The target is ferrous iron transport protein A from Actinomycetota.

Target sequence: MGPRHGQGKHSAGRRNSEVVRLGDLKPGTTGTIQRLSCNRRLRRRLMNMGVVAGTPFEIERVAPLGDPVELKLKDFHLTLRNEEAGDIWVEVDDE

Starting nanobody, numbered sequentially along its chain: QVKLEESGGGLVQAGGSLRLSCAASERLSDSSAVAWFRQAPGAEREFVAVIILFTGNTYYADSVKGRFTISRDNAKVTVYLQMNNLKREDTAVYFCAVQKRYSRFRSEETYDYWGQGTQVTVSS

The two are predicted to dock like this:
Amino acid sequence: MGPRHGQGKHSAGRRNSEVVRLGDLKPGTTGTIQRLSCNRRLRRRLMNMGVVAGTPFEIERVAPLGDPVELKLKDFHLTLRNEEAGDIWVEVDDE
Amino acid sequence: QVKLEESGGGLVQAGGSLRLSCAASERLSDSSAVAWFRQAPGAEREFVAVIILFTGNTYYADSVKGRFTISRDNAKVTVYLQMNNLKREDTAVYFCAVQKRYSRFRSEETYDYWGQGTQVTVSS
């Protein structure tokens, strides 16, 4: 299930962040992986490549129909189908 | 292609209330965020409030927290800004803005579509 309704974030902080689906992000957006709620095969593949909670990423491209989504990680590029990207939860910093 | 129309602006006495509406020309998807920005004469446009359509979470500039409330209708076509306890420093042109895919939501450059703005003037 996706996140529930709530008021703003609890963290007292200099900045706000939001947990959203990777597949909904605009090109140029950066953030960190928060949770891999994708199927077991994809999760294992991502973990074997070092993509885990806390991994930073950048959205490089989103094809015109929203599928696929291309992201940049520390050392490589990864292309995901929309359905795959929709099951990966990420935290987007407001800088 | 998304067109935004603000309404509800006007002249109000300090301490009063006003409700702004932003009507979108099409239903906004859950991947969208909708924000209000404002610009006082001679100032840079500044962030006021945002609602993240997927989660329903809302965020506010410190200067308006506790006084302003952003909300949406169930059809996700109209977003509202309820402004209470208005102060002279709230006088500005208020703009509705939409980012169709999430990004940094306090930064005006990440918003793709903008309304023409509606004037709010708070008199003493």

Every structure and outcome here is computed from a predicted interface rather than measured.

## Variant 1: CDR2

Does the I52L variant lose predicted affinity for the target? Yes, affinity is lost. The replacement only moves a branch in a hydrophobic side chain. Neither this variant nor the starting nanobody has a reliable pose, so contacts cannot explain the loss.

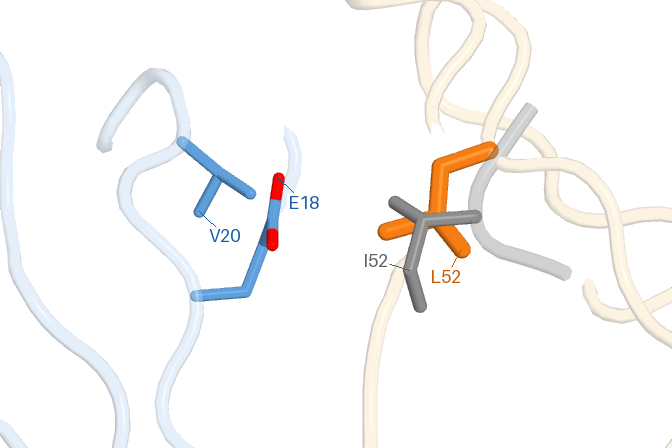
I52L near target Glu18 and Val20, with the old side chain gray, the new one orange and target residues blue. These views use one predicted model apiece and draw its polar contacts as dashes; only those that persist from model to model count as bonds in the text.

## Variant 2: CDR1

How does S31R change affinity for the target? It probably lowers it. A small hydroxyl side chain becomes long and positively charged, but placement on the target stays uncertain, leaving the cause unclear.

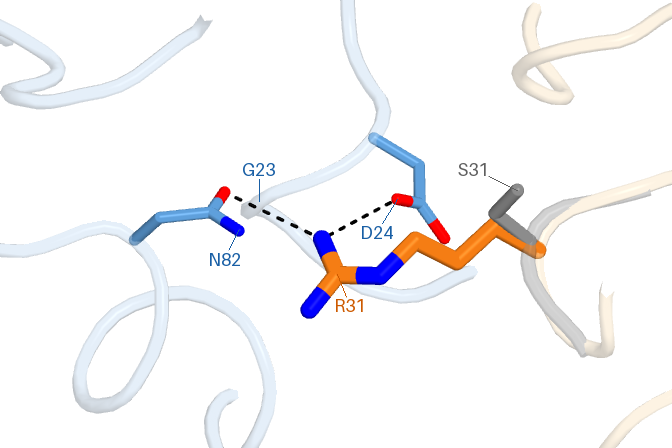
S31R near target Gly23, Asp24 and Asn82, with the old binder laid onto the new pose.

## Variant 3: CDR2

Do N57D and Y59G together sacrifice binding strength? Yes, predicted strength drops. The pair adds a negative charge and removes an aromatic ring, again without a trustworthy pose to interpret. The starting nanobody remains the best design so far.

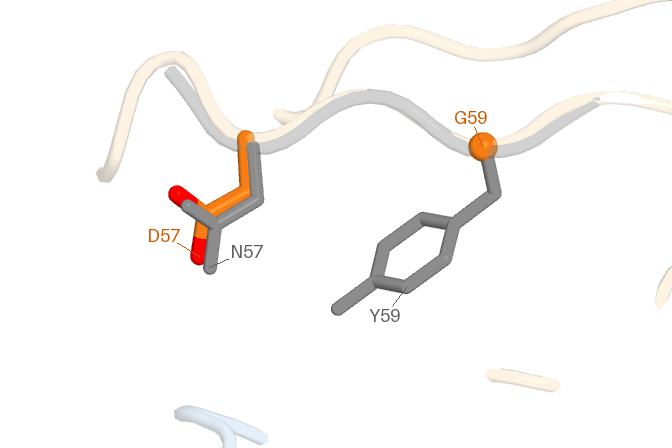
N57D and Y59G, with the old binder laid onto the new pose and no target residue close enough to draw.

## Variant 4: all three CDRs

Does the variant with S31H, I52L and Y102I lose affinity? No, it gains a great deal of predicted affinity, and a well-defined complex appears.

The binder's Ile102 packs against target Val20, Asp24 and Leu25, while its backbone hydrogen-bonds to the backbones of Asp24 and Lys26. The binder's His31 rests against target Asp24 and hydrogen-bonds to it and to the Gly23 backbone. Binder Leu52 only grazes target Val19 and Val20.

Hydrophobic packing beside hydrogen bonds plausibly fixes the loops in place, though this variant cannot divide the credit. All three replacements are carried forward.

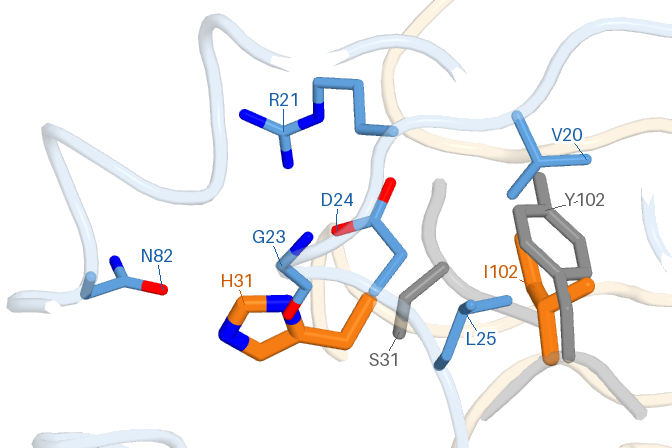
Y102I and S31H with target Val20, Gly23, Asp24 and Leu25.

## Variant 5: CDR3

How do I102H and D112N change affinity? They probably lower it sharply, and the pose becomes uncertain. Histidine puts a polar ring where isoleucine met target Val20 and Leu25. Asparagine removes the charge behind binder Asp112's salt bridge with target Lys26. Either could be responsible.

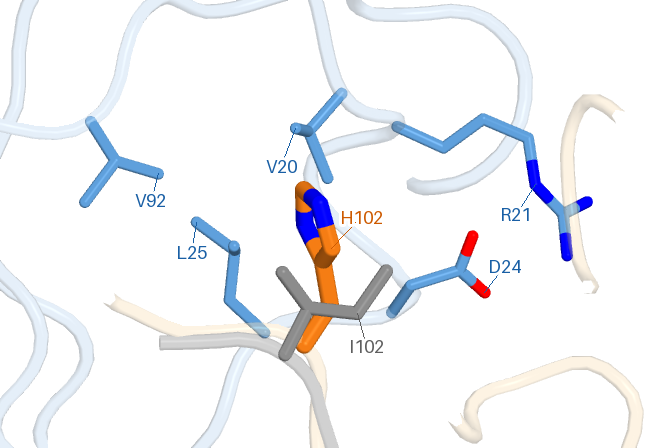
I102H laid onto the earlier pose, near target Val20, Asp24 and Leu25.

## Variant 6: CDR3

Do I102G, S103T and F105Y sacrifice binding strength? Yes, predicted strength falls steeply, with no dependable pose. Glycine removes the side chain packed against target Val20 and Leu25 and may loosen the loop. The other replacements add a methyl group beside target Lys26 and a hydroxyl to the ring touching Glu18, with effects that cannot be separated.

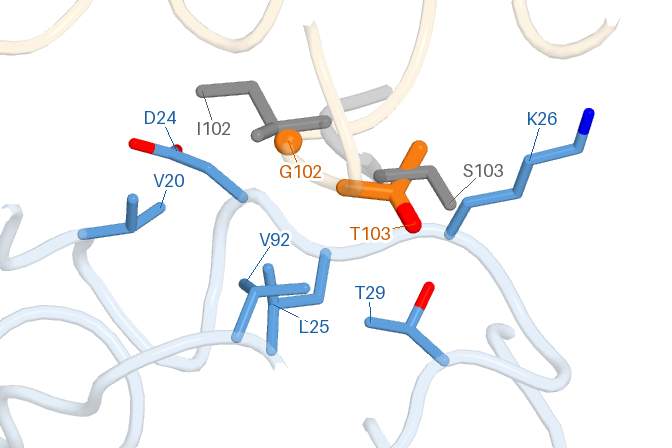
I102G and S103T laid onto the earlier pose, near target Val20, Leu25 and Lys26.

## Variant 7: CDR3

Does the variant with I102L and R106N lose affinity? Yes, the predicted loss is large, and the model cannot place the binder reliably. Leucine keeps isoleucine's hydrophobicity but branches differently, which may fit target Val20 and Leu25 less well. Neutral asparagine also cannot reproduce binder Arg106's salt bridge with target Glu18.

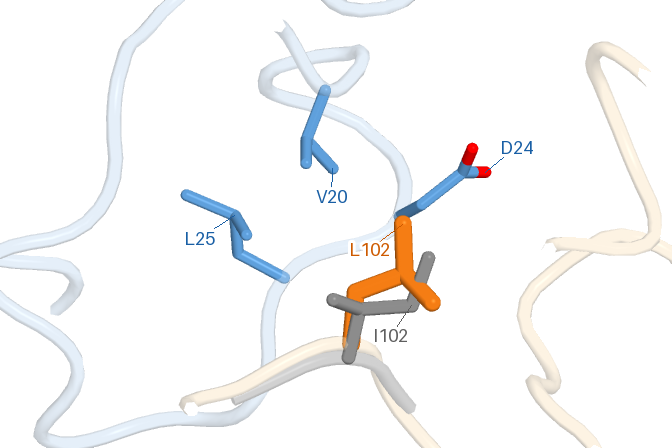
I102L laid onto the earlier pose, near target Val20, Asp24 and Leu25.

## Variant 8: CDR2 and CDR3

How do Y59N, R101L and R104I change affinity? They probably lower it greatly, leaving no settled pose. In the best design so far, binder Arg101 hydrogen-bonds to the backbone of target Gly23 and Leu25 and lies against Asp24, Leu25, Lys26 and Val62. Binder Arg104 meets the target's acidic tail, Asp93 to Glu95, and binder Tyr59 touches target Glu18. The hydrophobic replacements lack arginine's charge and side-chain hydrogen-bond donors, which may explain the loss.

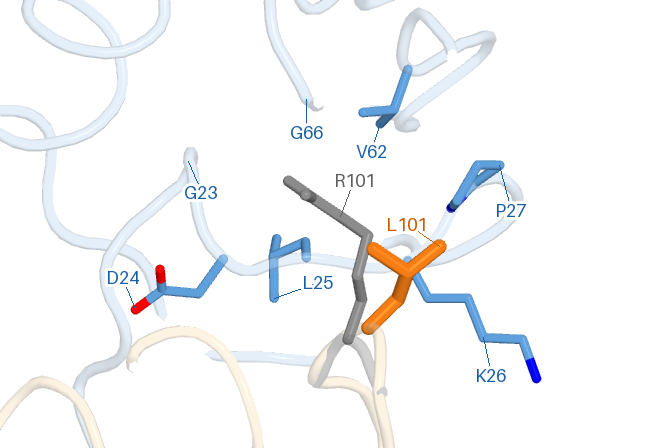
R101L laid onto the earlier pose, near target Gly23, Leu25 and Val62.

## Variant 9: CDR3

Does I102Y sacrifice binding strength? Yes, predicted strength falls a long way. Restoring the original tyrosine is enough to unsettle the complex, even with binder His31 and Leu52 present. This isolates Ile102 as central to the earlier gain. The surface at target Val20 and Leu25 seems to suit its compact shape better than a large ring.

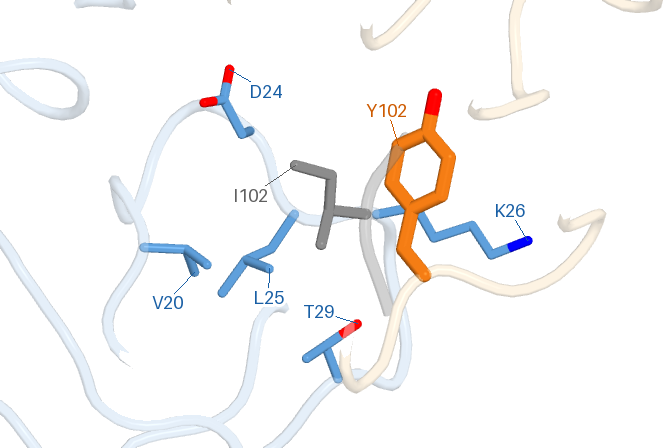
I102Y with target Val20, Asp24, Leu25 and Lys26.

## Variant 10: CDR2 and CDR3

Does the variant with Y59N, R101F and S103L lose affinity? Yes, much predicted affinity is lost, along with a clear pose. Phenylalanine cannot make binder Arg101's side-chain hydrogen bonds, and leucine adds bulk beside target Lys26. Both variants replacing Arg101 also shorten binder Tyr59, so the blame remains uncertain.

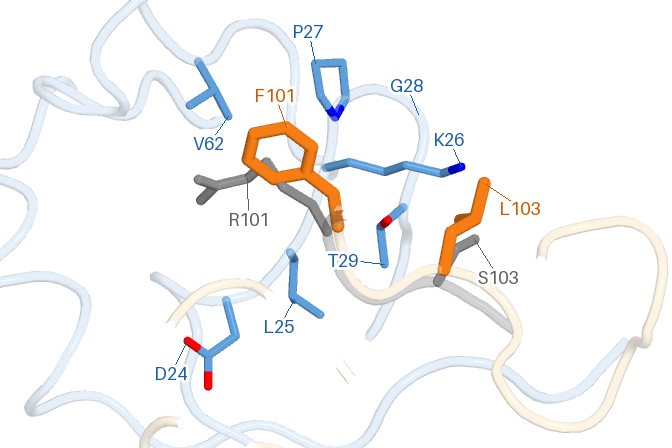
R101F and S103L with target Asp24, Leu25, Lys26 and Val62.

## Variant 11: CDR3

How does I102P change affinity? It probably lowers it drastically, and the binder's position becomes doubtful. Proline lacks a backbone NH and restricts the loop's shape. That would likely disturb both the backbone pairing with target Asp24 and Lys26 and the packing against Val20 and Leu25.

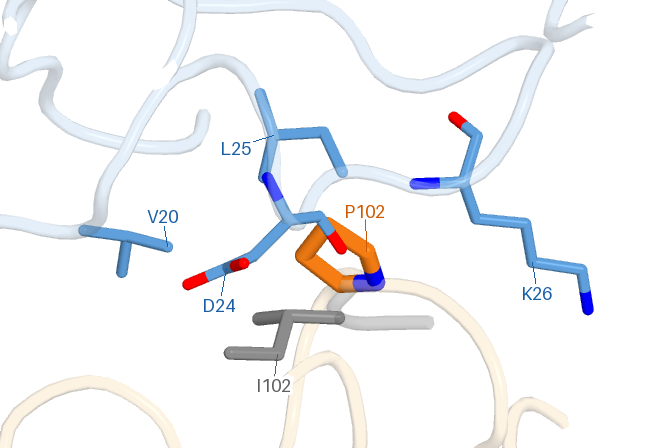
I102P laid onto the earlier pose, near target Val20, Asp24, Leu25 and Lys26.

## Variant 12: CDR2

Does F54S sacrifice binding strength? No, predicted strength improves. The binder's Phe54 lay against target Arg21, whereas Ser54 hydrogen-bonds to target Asp24. Elsewhere, binder Ser103 gains contact with target Thr29. A small hydroxyl apparently suits this charged patch better than an aromatic ring, and F54S joins the best design so far.

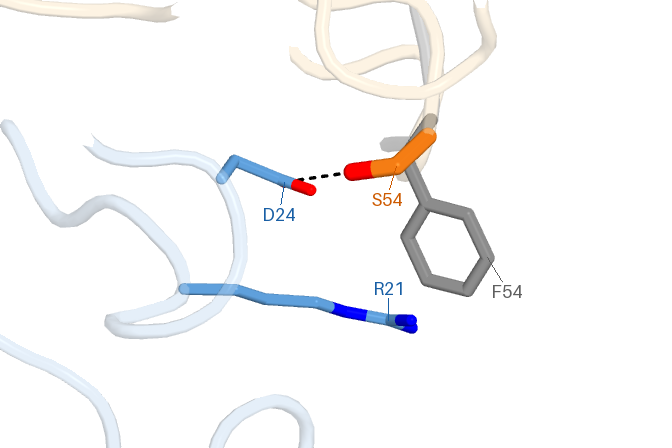
F54S with target Arg21 and Asp24.

## Variant 13: CDR2 and CDR3

Does the variant with S54F, R104K and T110S lose affinity? Yes, predicted affinity is lost. Binder Phe54 trades the hydrogen bond to target Asp24 for packing on Arg21, which binder Thr55 stops touching. Binder Lys104 still meets the acidic tail, but loses target Asp93 and shifts its hydrogen bond from the Asp94 backbone to that of Glu95. Binder position 110 only brushes target Lys26 either way. Undoing F54S probably contributes to the decline.

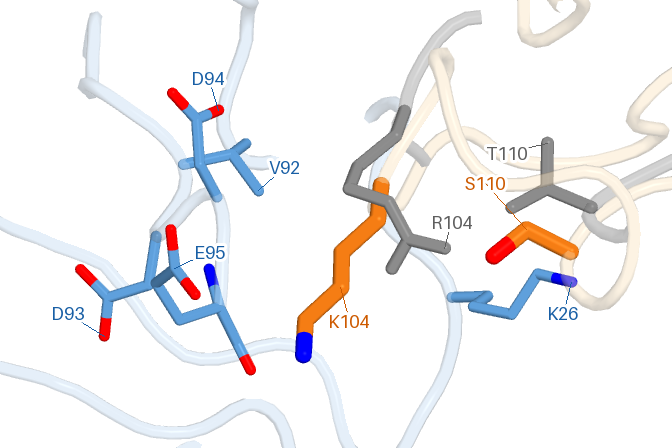
R104K and T110S with target Lys26, Asp93, Asp94 and Glu95.

## Variant 14: CDR3

How does S107R change affinity? It probably lowers it. Binder Ser107 has no consistent target contact, while arginine hydrogen-bonds to the backbone of target Asp94. However, binder Arg104 loses its contact with target Asp93. The two arginines may compete for the same tail, so an added bond need not help.

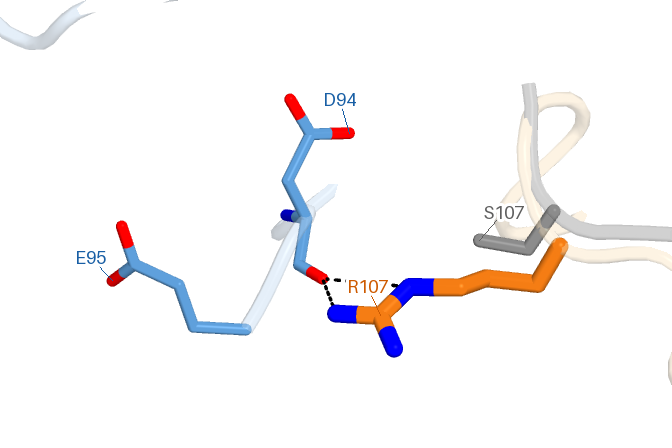
S107R with target Asp94 and Glu95.

## Variant 15: CDR2 and CDR3

Do Y59M, I102F and S103M sacrifice binding strength? Yes, predicted strength drops heavily, and no convincing pose remains. Phenylalanine at binder position 102 may fit as poorly as tyrosine. The methionines also replace binder Tyr59, which touched target Glu18 and hydrogen-bonded to the Val19 backbone, and binder Ser103, which touched target Thr29.

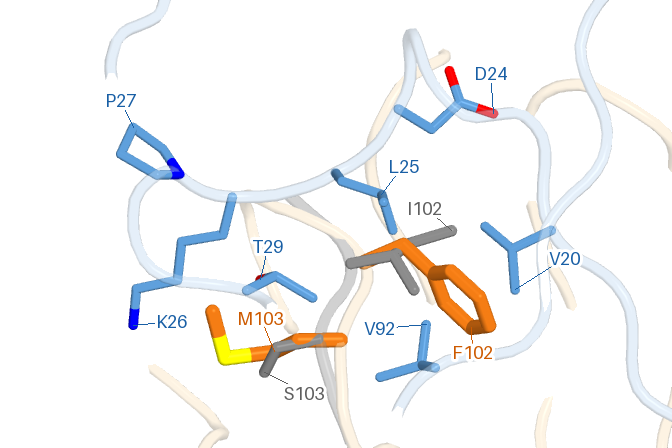
I102F and S103M laid onto the earlier pose, near target Val20, Leu25 and Thr29.

## Variant 16: CDR2 and CDR3

Does the variant with T55S and F105L lose affinity? No, it gains predicted affinity. Binder Ser55 keeps threonine's contact with target Trp89 but releases Arg21. Binder Leu105 only skims target Glu18 and Val20, where phenylalanine packed against Glu18.

Meanwhile, binder Leu52 now packs against target Val20 and binder Ser54 adds a hydrogen bond to target Arg21, although binder Ser103 loses target Thr29. The smaller side chains may let CDR2 settle closer. Both replacements are kept.

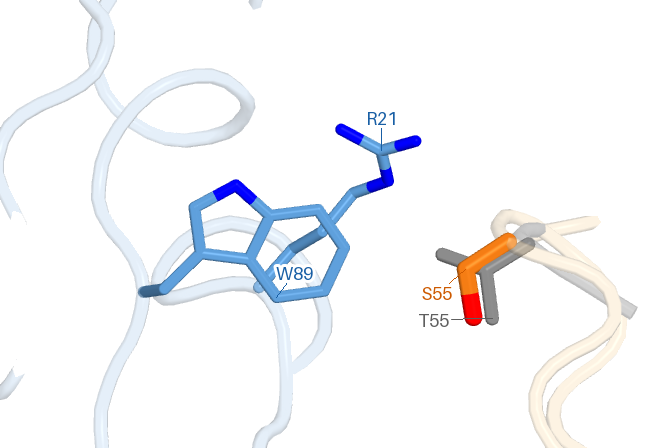
T55S with target Arg21 and Trp89.

## What the predictions favor

The best design overall carries S31H, I52L, F54S, T55S, Y102I and F105L. Its modelled interface is well defined, and its predicted binding is far stronger than that of the starting nanobody.

Final sequence: QVKLEESGGGLVQAGGSLRLSCAASERLSDHSAVAWFRQAPGAEREFVAVILLSSGNTYYADSVKGRFTISRDNAKVTVYLQMNNLKREDTAVYFCAVQKRISRLRSEETYDYWGQGTQVTVSS

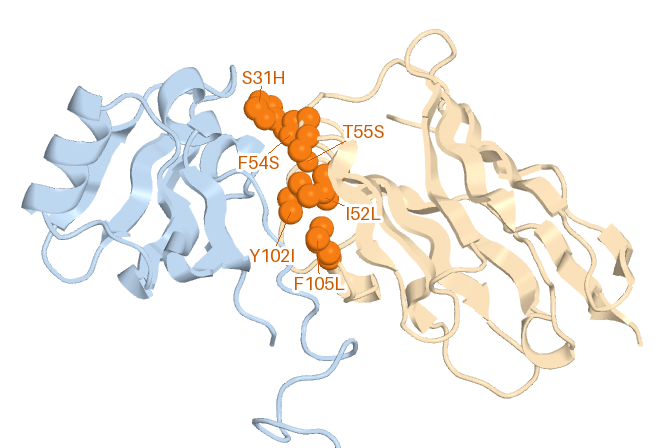
The final complex, with the target pale blue, the binder pale orange and side chains that differ from the start as orange spheres.

The predictions favor a binder centered on the target's stretch from Glu18 to Lys26. The clearest preference is isoleucine at binder position 102, packed against target Val20 and Leu25, with its backbone paired to Asp24 and Lys26. Tyrosine and proline each fare badly there alone, as do histidine, glycine, leucine and phenylalanine in combinations.

Around this anchor, the favored binder has His31 and a small Ser54 hydrogen-bonding to target Asp24, with the serine also reaching Arg21. Binder Leu52 covers target Val20, Ser55 touches target Trp89, and Tyr59 meets target Glu18 and Val19. The binder's arginines appear worth keeping, though none is tested alone: Arg101 for the target's Gly23 and Leu25 backbone, Arg104 for its acidic tail and Arg106 for Glu18.

The predictions argue against reshaping binder position 102, placing an aromatic ring at 54 or adding another arginine at 107.